The target is a DUF3006 domain-containing protein from unclassified Elusimicrobiota.

Target sequence: MQAIIDRIEDGKIAVINIIGGGKMSIPTKQFKFKIHEGMFLNIQFKPDKKAEEKQIKEIKSLQNELLNNGDGSIYQKKSAKT

Starting antibody Fv, each chain numbered sequentially: VH: QVQLVQSGAEVKKPGASVKVSCKASGYDFSKSAVHWVRQAPGQGLEWMGYIFQKFKYSKYNEKFRGKATMTSDTSASTAYMELSSLRSDDTAVYYCARLQFDEGDIDYWGQGTTVTVSS VL: DIVMTQSPSTLSASVGDRVTITCKASQDTNWNLAWYQQKPGKAPKLLISDDSQQESGVPSRFSGSGSGTEFTLTISSLQPDDFATYFCQQRLSRPYTFGQGTKLEIK

Co-folded model of the target and the binder:
Amino acid sequence: MQAIIDRIEDGKIAVINIIGGGKMSIPTKQFKFKIHEGMFLNIQFKPDKKAEEKQIKEIKSLQNELLNNGDGSIYQKKSAKT
Amino acid sequence: QVQLVQSGAEVKKPGASVKVSCKASGYDFSKSAVHWVRQAPGQGLEWMGYIFQKFKYSKYNEKFRGKATMTSDTSASTAYMELSSLRSDDTAVYYCARLQFDEGDIDYWGQGTTVTVSS
Amino acid sequence: DIVMTQSPSTLSASVGDRVTITCKASQDTNWNLAWYQQKPGKAPKLLISDDSQQESGVPSRFSGSGSGTEFTLTISSLQPDDFATYFCQQRLSRPYTFGQGTKLEIK
Repeated sequence: MQAIIDRIEDGKIAVINIIGGGKMSIPTKQFKFKIHEGMFLNIQFKPDKKAEEKQIKEIKSLQNELLNNGDGSIYQKKSAKT
Repeated sequence: QVQLVQSGAEVKKPGASVKVSCKASGYDFSKSAVHWVRQAPGQGLEWMGYIFQKFKYSKYNEKFRGKATMTSDTSASTAYMELSSLRSDDTAVYYCARLQFDEGDIDYWGQGTTVTVSS
Repeated sequence: DIVMTQSPSTLSASVGDRVTITCKASQDTNWNLAWYQQKPGKAPKLLISDDSQQESGVPSRFSGSGSGTEFTLTISSLQPDDFATYFCQQRLSRPYTFGQGTKLEIK
């Protein structure tokens, strides 16, 4: 998705307007290239499958811990996938 | 070959309006901003603003807000700047440009349009 | 607005001379400084971008130096074609302001 750096506040924060609506505030140090006000950006999001897998493992470990610790007759409902 | 060709010189009376055109060729007009820069006689350069039609995005130098209106016609590959309520101190050469820092290429400038405002 | 101040306003020199033109910004421009040449009746021509990047087709005698708030355009050996007005421009923050210009005249 396309965006523009609308302004740079105090040399520290880039305020980015997303074409089609929305805003992001990103620390200028996050950019690995020279930036300026009025610069156009192409932004891409990717799902983080490793983070999702880690979260699932943590939930399963908690469920096992609850079952091992006593009268756990109630299963937790699984969260929606993310 | 990239080229920006501007409309011809204009002589106007105070209070009138003028619309300067800037026809682009040799590149995808929708993928670049068009900047406007003015130069009063014997003076330096002033950035007036830019327009990017594909993103429906424009930004003005506040000095020219209410004086200048930038528009474009993507189907004609043409940018426009209208100056309203003309005064004698609006007499200048007006340039359109595709600036290098937008695309990583070199600059391309129109030949300039002289607007003269006199009674 | 970032104010750009050039010095000198006018510079007289001879063919073969080495000349320098100075540009001072009111704020750090963070590698967003450009130099332009303009001849009478002509559009400006970009010489240097990103403080010191020489543009394609620009003679090697033109060089940019400096960083932050102070910048220098150097012409190492003047040629007849180099007598013109020179402008710096900051491109960090809108409005993208120009210096007032330096007119380089034949002595």

Nothing here is measured: all structures and effects on binding are computed predictions.

## Step 1: Light-chain 91

Q: Light-chain R91 only grazes target H36. What does the swap R91P do?

A: The modelled interface deteriorates, so the start remains the parent sequence. No reliable pose emerges, but proline may distort the CDR-L3 backbone.

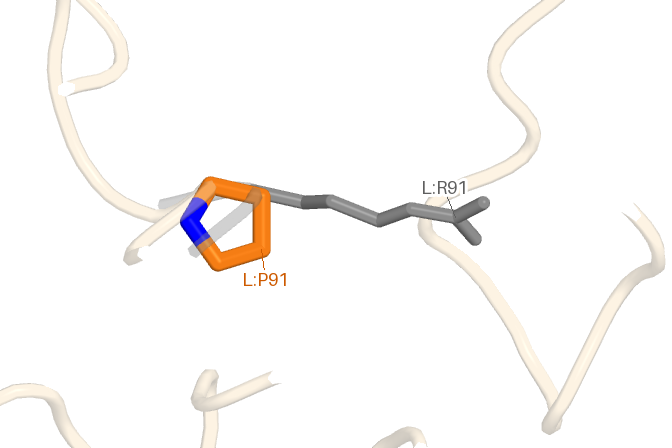
Light-chain R91P, with the old side chain gray and the new orange; target residues, blue elsewhere, are too distant to draw. The close-ups each come from a single predicted structure, whose polar contacts are dashed; the text goes by what most predictions agree on, which may be fewer bonds.

## Step 2: Three loops

Q: Heavy-chain F55 rests against target Q2, I19 and F40, light-chain D50 salt-bridges target K34, and light-chain Y96 hydrogen-bonds to the target's E37 backbone. How do F55E, D50Y and Y96F fare together?

A: They are predicted to weaken binding and are dropped. The pose is uncertain; lost hydrophobic packing and charge pairing are both plausible causes.

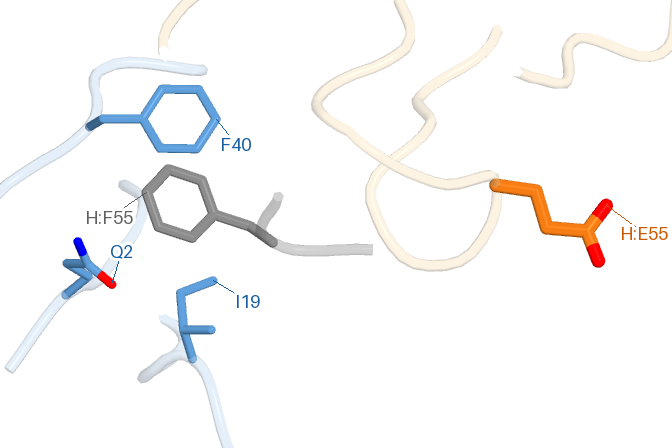
Heavy-chain F55E, overlaid on the parent pose, with target Q2, I19 and F40.

## Step 3: CDR-H2 and CDR-L1

Q: Heavy-chain Y50 skims target I4 and G38, heavy-chain K59 salt-bridges target D6, and light-chain N32 hydrogen-bonds to target K34 and the I35 backbone. What follows from Y50S, K59R and N32H?

A: The variant underperforms badly in silico and is discarded. It has no dependable pose, and disrupted hydrogen bonding is only one possible reason.

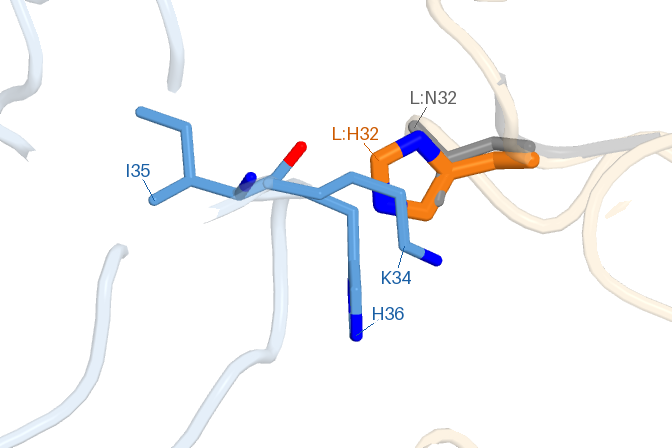
Light-chain N32H, overlaid on the parent pose, with target K34, I35 and H36.

## Step 4: Three aromatics

Q: Heavy-chain Y50 lies near target I4 and G38, heavy-chain F101 contacts target H36, and light-chain Y96 bonds to the target's E37 backbone. What about Y50L, F101W and Y96L?

A: Predicted binding weakens, and the parent sequence stays. Resizing three side chains may spoil the fit, but there is no trustworthy structure to check.

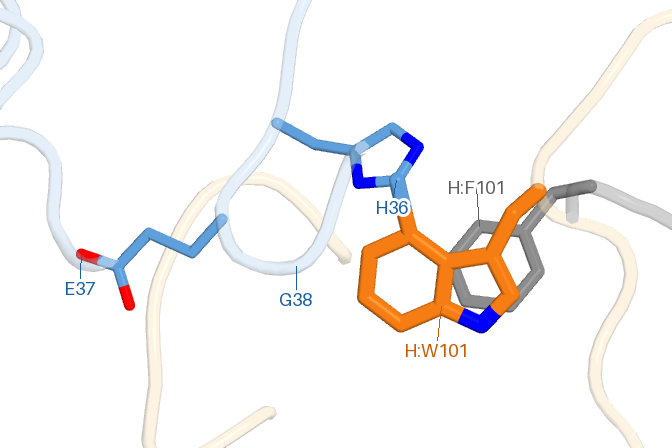
Heavy-chain F101W beside target H36, E37 and G38.

## Step 5: CDR-H2 and CDR-L3

Q: Heavy-chain F52 leans on target F40, while light-chain R91 and Y96 border target H36 and E37. What if F52L, R91G and Y96S are combined?

A: The modelled interface deteriorates sharply, and none is kept. The pose is unresolved; reduced packing or a floppier loop could contribute.

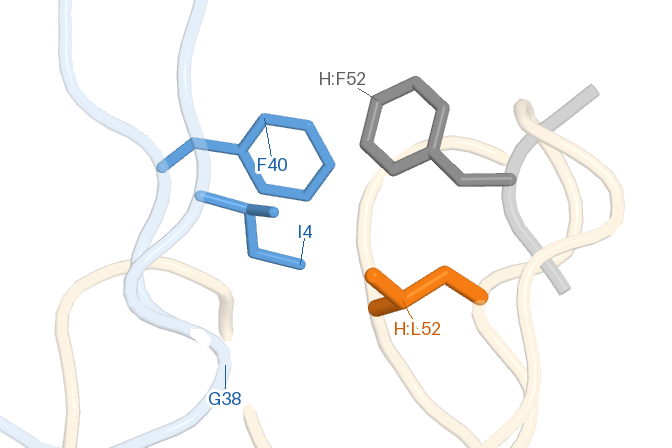
Heavy-chain F52L with target I4, G38 and F40.

## Step 6: Light-chain 92

Q: Light-chain L92, in CDR-L3, shares a backbone-to-backbone hydrogen bond with target E37. Does L92Y matter?

A: It is predicted to strengthen binding and enters the parent sequence. Tyrosine keeps the bond and adds packing against target I8, I35 and H36, the likely source of the gain. Heavy-chain F101 and D102 also gain polar contacts along target K34 and H36, while light-chain N32 loses its packing against that lysine.

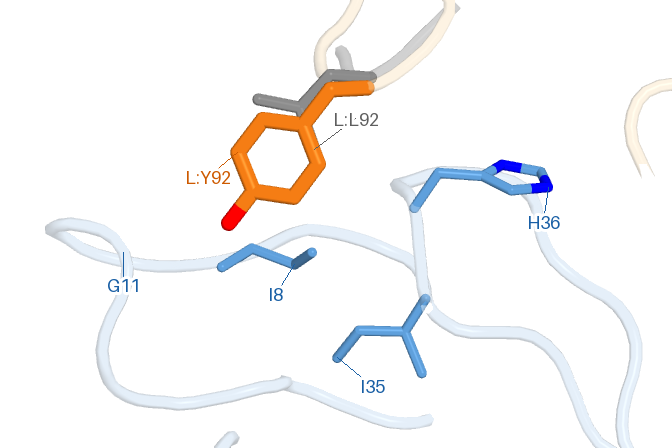
Light-chain L92Y among target I8, G11, I35 and H36.

## Step 7: Heavy-chain 57

Q: Heavy-chain Y57, in CDR-H2, covers target I4 and hydrogen-bonds to target D6. How does Y57S compare?

A: It underperforms by a wide margin in silico and is rejected. No clear pose results, but serine is probably too short for either job.

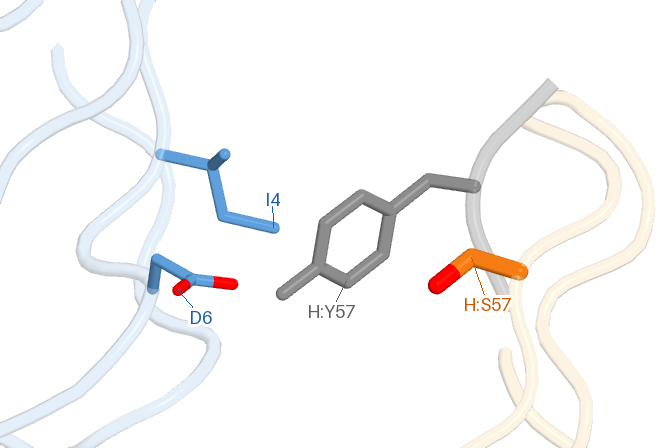
Heavy-chain Y57S near target I4 and D6.

## Step 8: Light-chain 31

Q: Light-chain W31, in CDR-L1, lies against target K34. What does W31R change?

A: Predicted binding holds about level, and W31 stays. Arginine touches the same lysine, suggesting that this contact needs no aromatic ring.

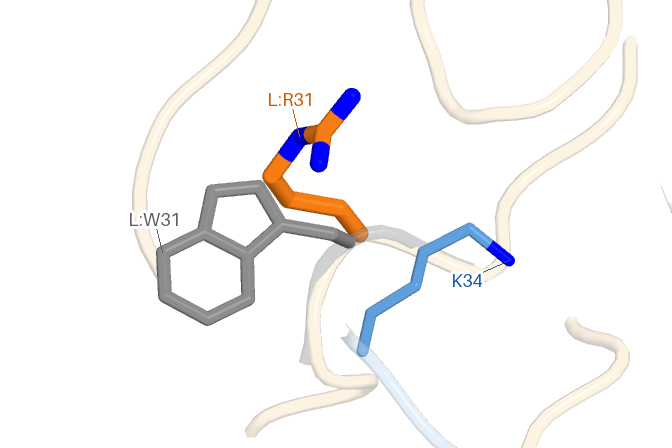
Light-chain W31R next to target K34.

## Step 9: Arginine at heavy-chain 52

Q: Heavy-chain F52, in CDR-H2, meets target F40. What happens with F52R?

A: Binding is predicted to weaken greatly, so the swap is dropped. The pose is unreliable, but a charge probably suits this hydrophobic partner poorly.

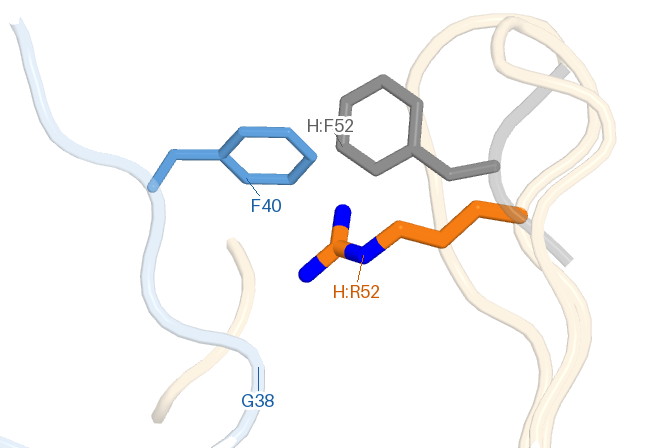
Heavy-chain F52R with target G38 and F40.

## Step 10: Leucine at heavy-chain 52

Q: How does heavy-chain F52L fare alone at that contact with target F40?

A: The modelled interface deteriorates, and F52 remains. Leucine still reaches target F40, but heavy-chain D102 loses its bonds to target K34 and H36. A flat ring may seat the binder better than a branched side chain.

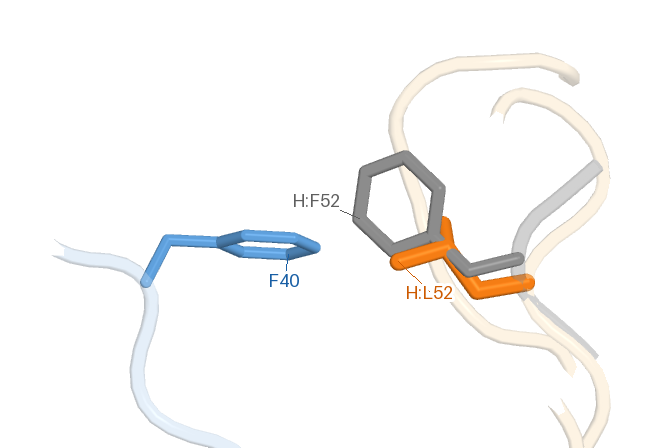
Heavy-chain F52L facing target F40.

## Step 11: CDR-H1, CDR-L1 and CDR-L3

Q: Heavy-chain A33 has no stable contact, light-chain N30 brushes target K34, and light-chain R94 bonds to the target's D6 backbone and salt-bridges its E37. What comes of A33F, N30Y and R94H?

A: The trio outperforms the parent sequence in silico and is carried forward. Heavy-chain F33 packs against target I4 and F40, while light-chain Y30 merely skims target G11 and K34. Light-chain H94 still contacts target E37 but loses the salt bridge and the D6 bond, and the heavy-chain polar contacts from step 6 disappear. The added packing may outweigh these losses, though this step isolates no swap.

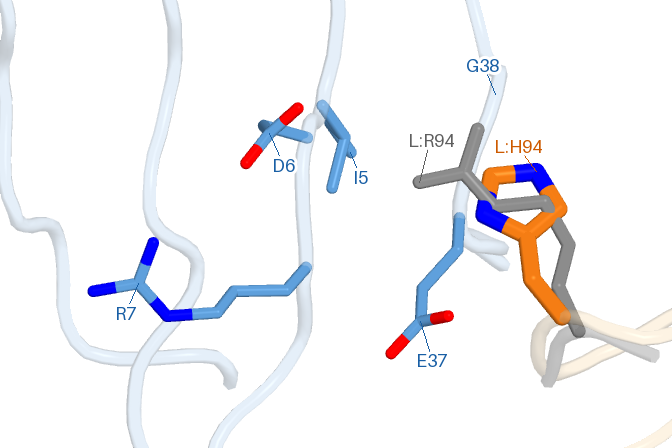
Light-chain R94H with target I5, D6, R7, E37 and G38.

## Step 12: CDR-H2, CDR-H3 and CDR-L1

Q: Heavy-chain Y50 grazes target G38, heavy-chain F101 rests on target H36, and light-chain Y30 skims target G11 and K34. Where do Y50F, F101N and Y30R lead?

A: The modelled interface deteriorates markedly, and all are discarded. Heavy-chain F50 reaches target I4, heavy-chain N101 packs and bonds with target H36, and light-chain R30 stays peripheral. These contacts do not explain the drop.

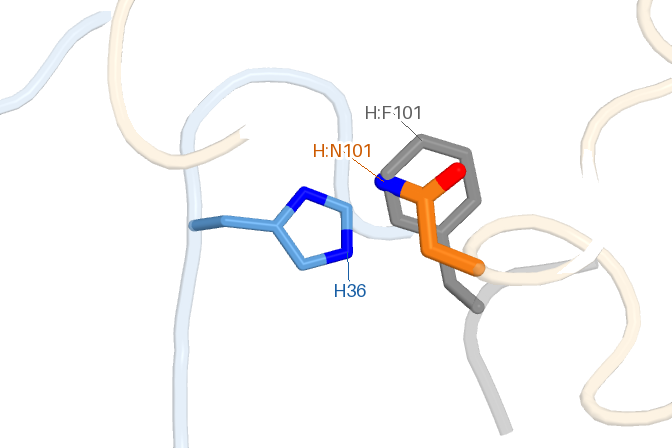
Heavy-chain F101N beside target H36.

## Step 13: Heavy-chain 55

Q: Heavy-chain F55, in CDR-H2, spans target Q2, I19 and F40. What is the effect of F55Q?

A: It is predicted to weaken binding and is not kept. Glutamine retains only target I19, suggesting that this patch favors a broad hydrophobic side chain.

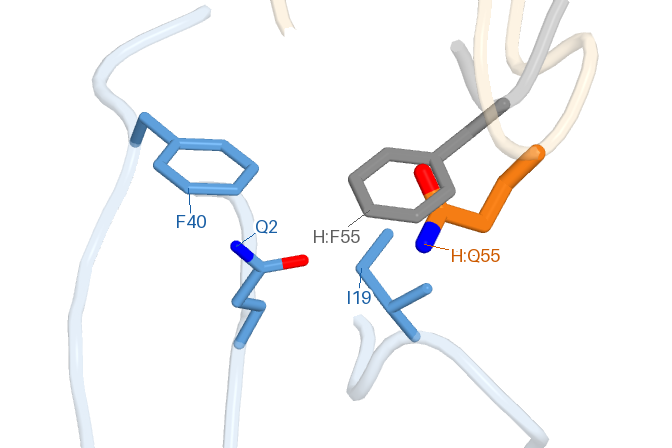
Heavy-chain F55Q with target Q2, I19 and F40.

## Step 14: Light-chain 96

Q: Light-chain Y96, in CDR-L3, hydrogen-bonds to the target's E37 backbone. How does Y96V perform?

A: It roughly ties in silico, leaving the parent sequence unchanged. Valine makes no lasting contact, but gains by other binder residues along target K34, I35 and H36 may compensate. Losing this tyrosine therefore need not explain steps 2, 4 and 5.

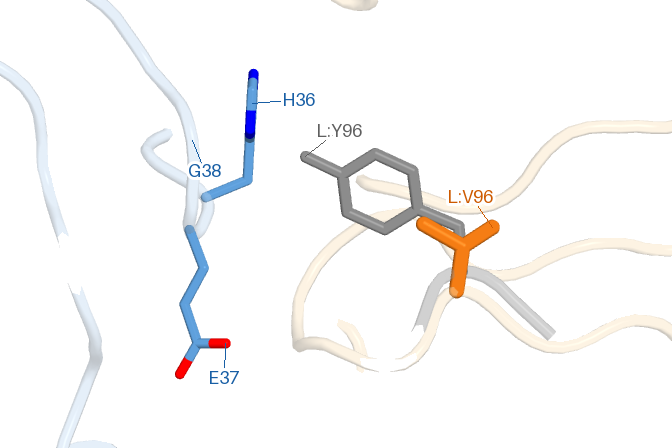
Light-chain Y96V near target H36, E37 and G38.

## Step 15: Light-chain 92 again

Q: Light-chain Y92 now touches target I8 and H36 and bonds to the target's E37 backbone. What does Y92N do?

A: Predicted binding weakens substantially, so tyrosine stays. The backbone bond survives, but the packing goes, as does light-chain S93's bond to target E37. As in step 6, the ring appears to matter.

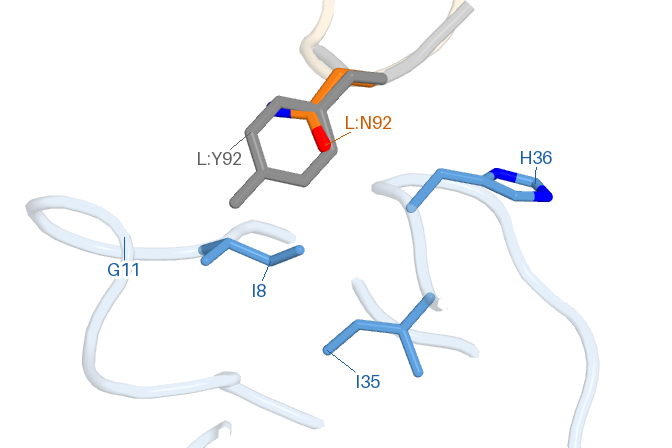
Light-chain Y92N among target I8, G11, I35 and H36.

## Step 16: Heavy-chain 59

Q: Heavy-chain K59, in CDR-H2, salt-bridges target D6. What about K59H?

A: The modelled interface is about as good as before, and lysine is retained. Histidine makes no consistent contact, so the bridge seems to contribute little.

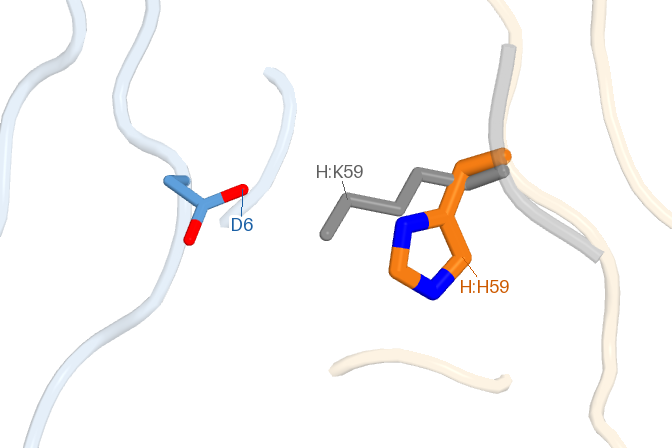
Heavy-chain K59H near target D6.

## Step 17: Light-chain 94

Q: Light-chain H94, in CDR-L3, lies against target E37 and bonds to it through its own backbone. What does reverting with H94R do?

A: The modelled interface improves, and the swap is kept. Arginine restores the salt bridge to target E37 and the bond to the target's D6 backbone, and other binder residues gain contacts too. Its reach and charge probably suit this acidic spot, implying that step 11's gain comes from one or both of the other swaps.

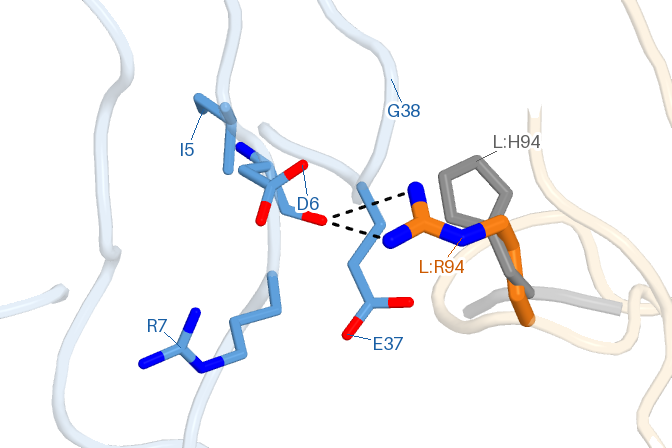
Light-chain H94R with target I5, D6, R7, E37 and G38.

## What the predictions favor

The best design carries heavy-chain A33F and light-chain N30Y and L92Y. It far outperforms the start in silico, with moderate confidence in its predicted interface.

Final sequence: VH: QVQLVQSGAEVKKPGASVKVSCKASGYDFSKSFVHWVRQAPGQGLEWMGYIFQKFKYSKYNEKFRGKATMTSDTSASTAYMELSSLRSDDTAVYYCARLQFDEGDIDYWGQGTTVTVSS VL: DIVMTQSPSTLSASVGDRVTITCKASQDTYWNLAWYQQKPGKAPKLLISDDSQQESGVPSRFSGSGSGTEFTLTISSLQPDDFATYFCQQRYSRPYTFGQGTKLEIK

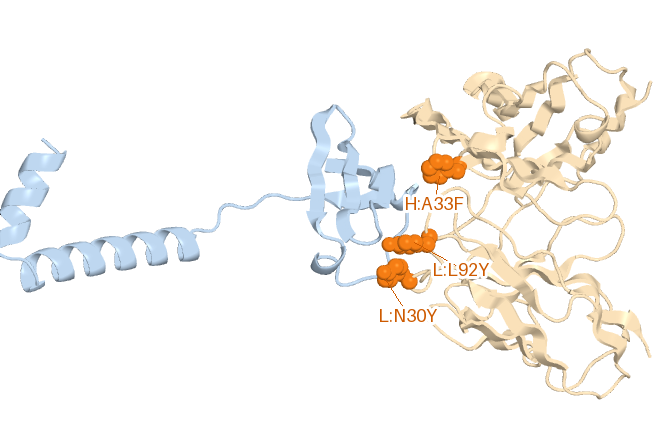
The final complex, with the target pale blue, the binder pale orange and side chains that differ from the start as orange spheres.

The predictions favor heavy-chain aromatics over target I4, I19 and F40: F52, F55, Y57 and possibly F33, with Y57 also hydrogen-bonding to target D6. They favor light-chain Y92 against target I8, I35 and H36, and a long, positive light-chain R94 beside target E37. Light-chain N32 and D50 and heavy-chain F101 line target K34 to H36, although none is varied alone.

Light-chain 31 and 96 and heavy-chain 59 tolerate the single swaps tried. The changes to avoid, by these predictions, are proline at light-chain 91 and trading the rings at heavy-chain 52, 55 and 57 or light-chain 92 for smaller, polar or charged side chains.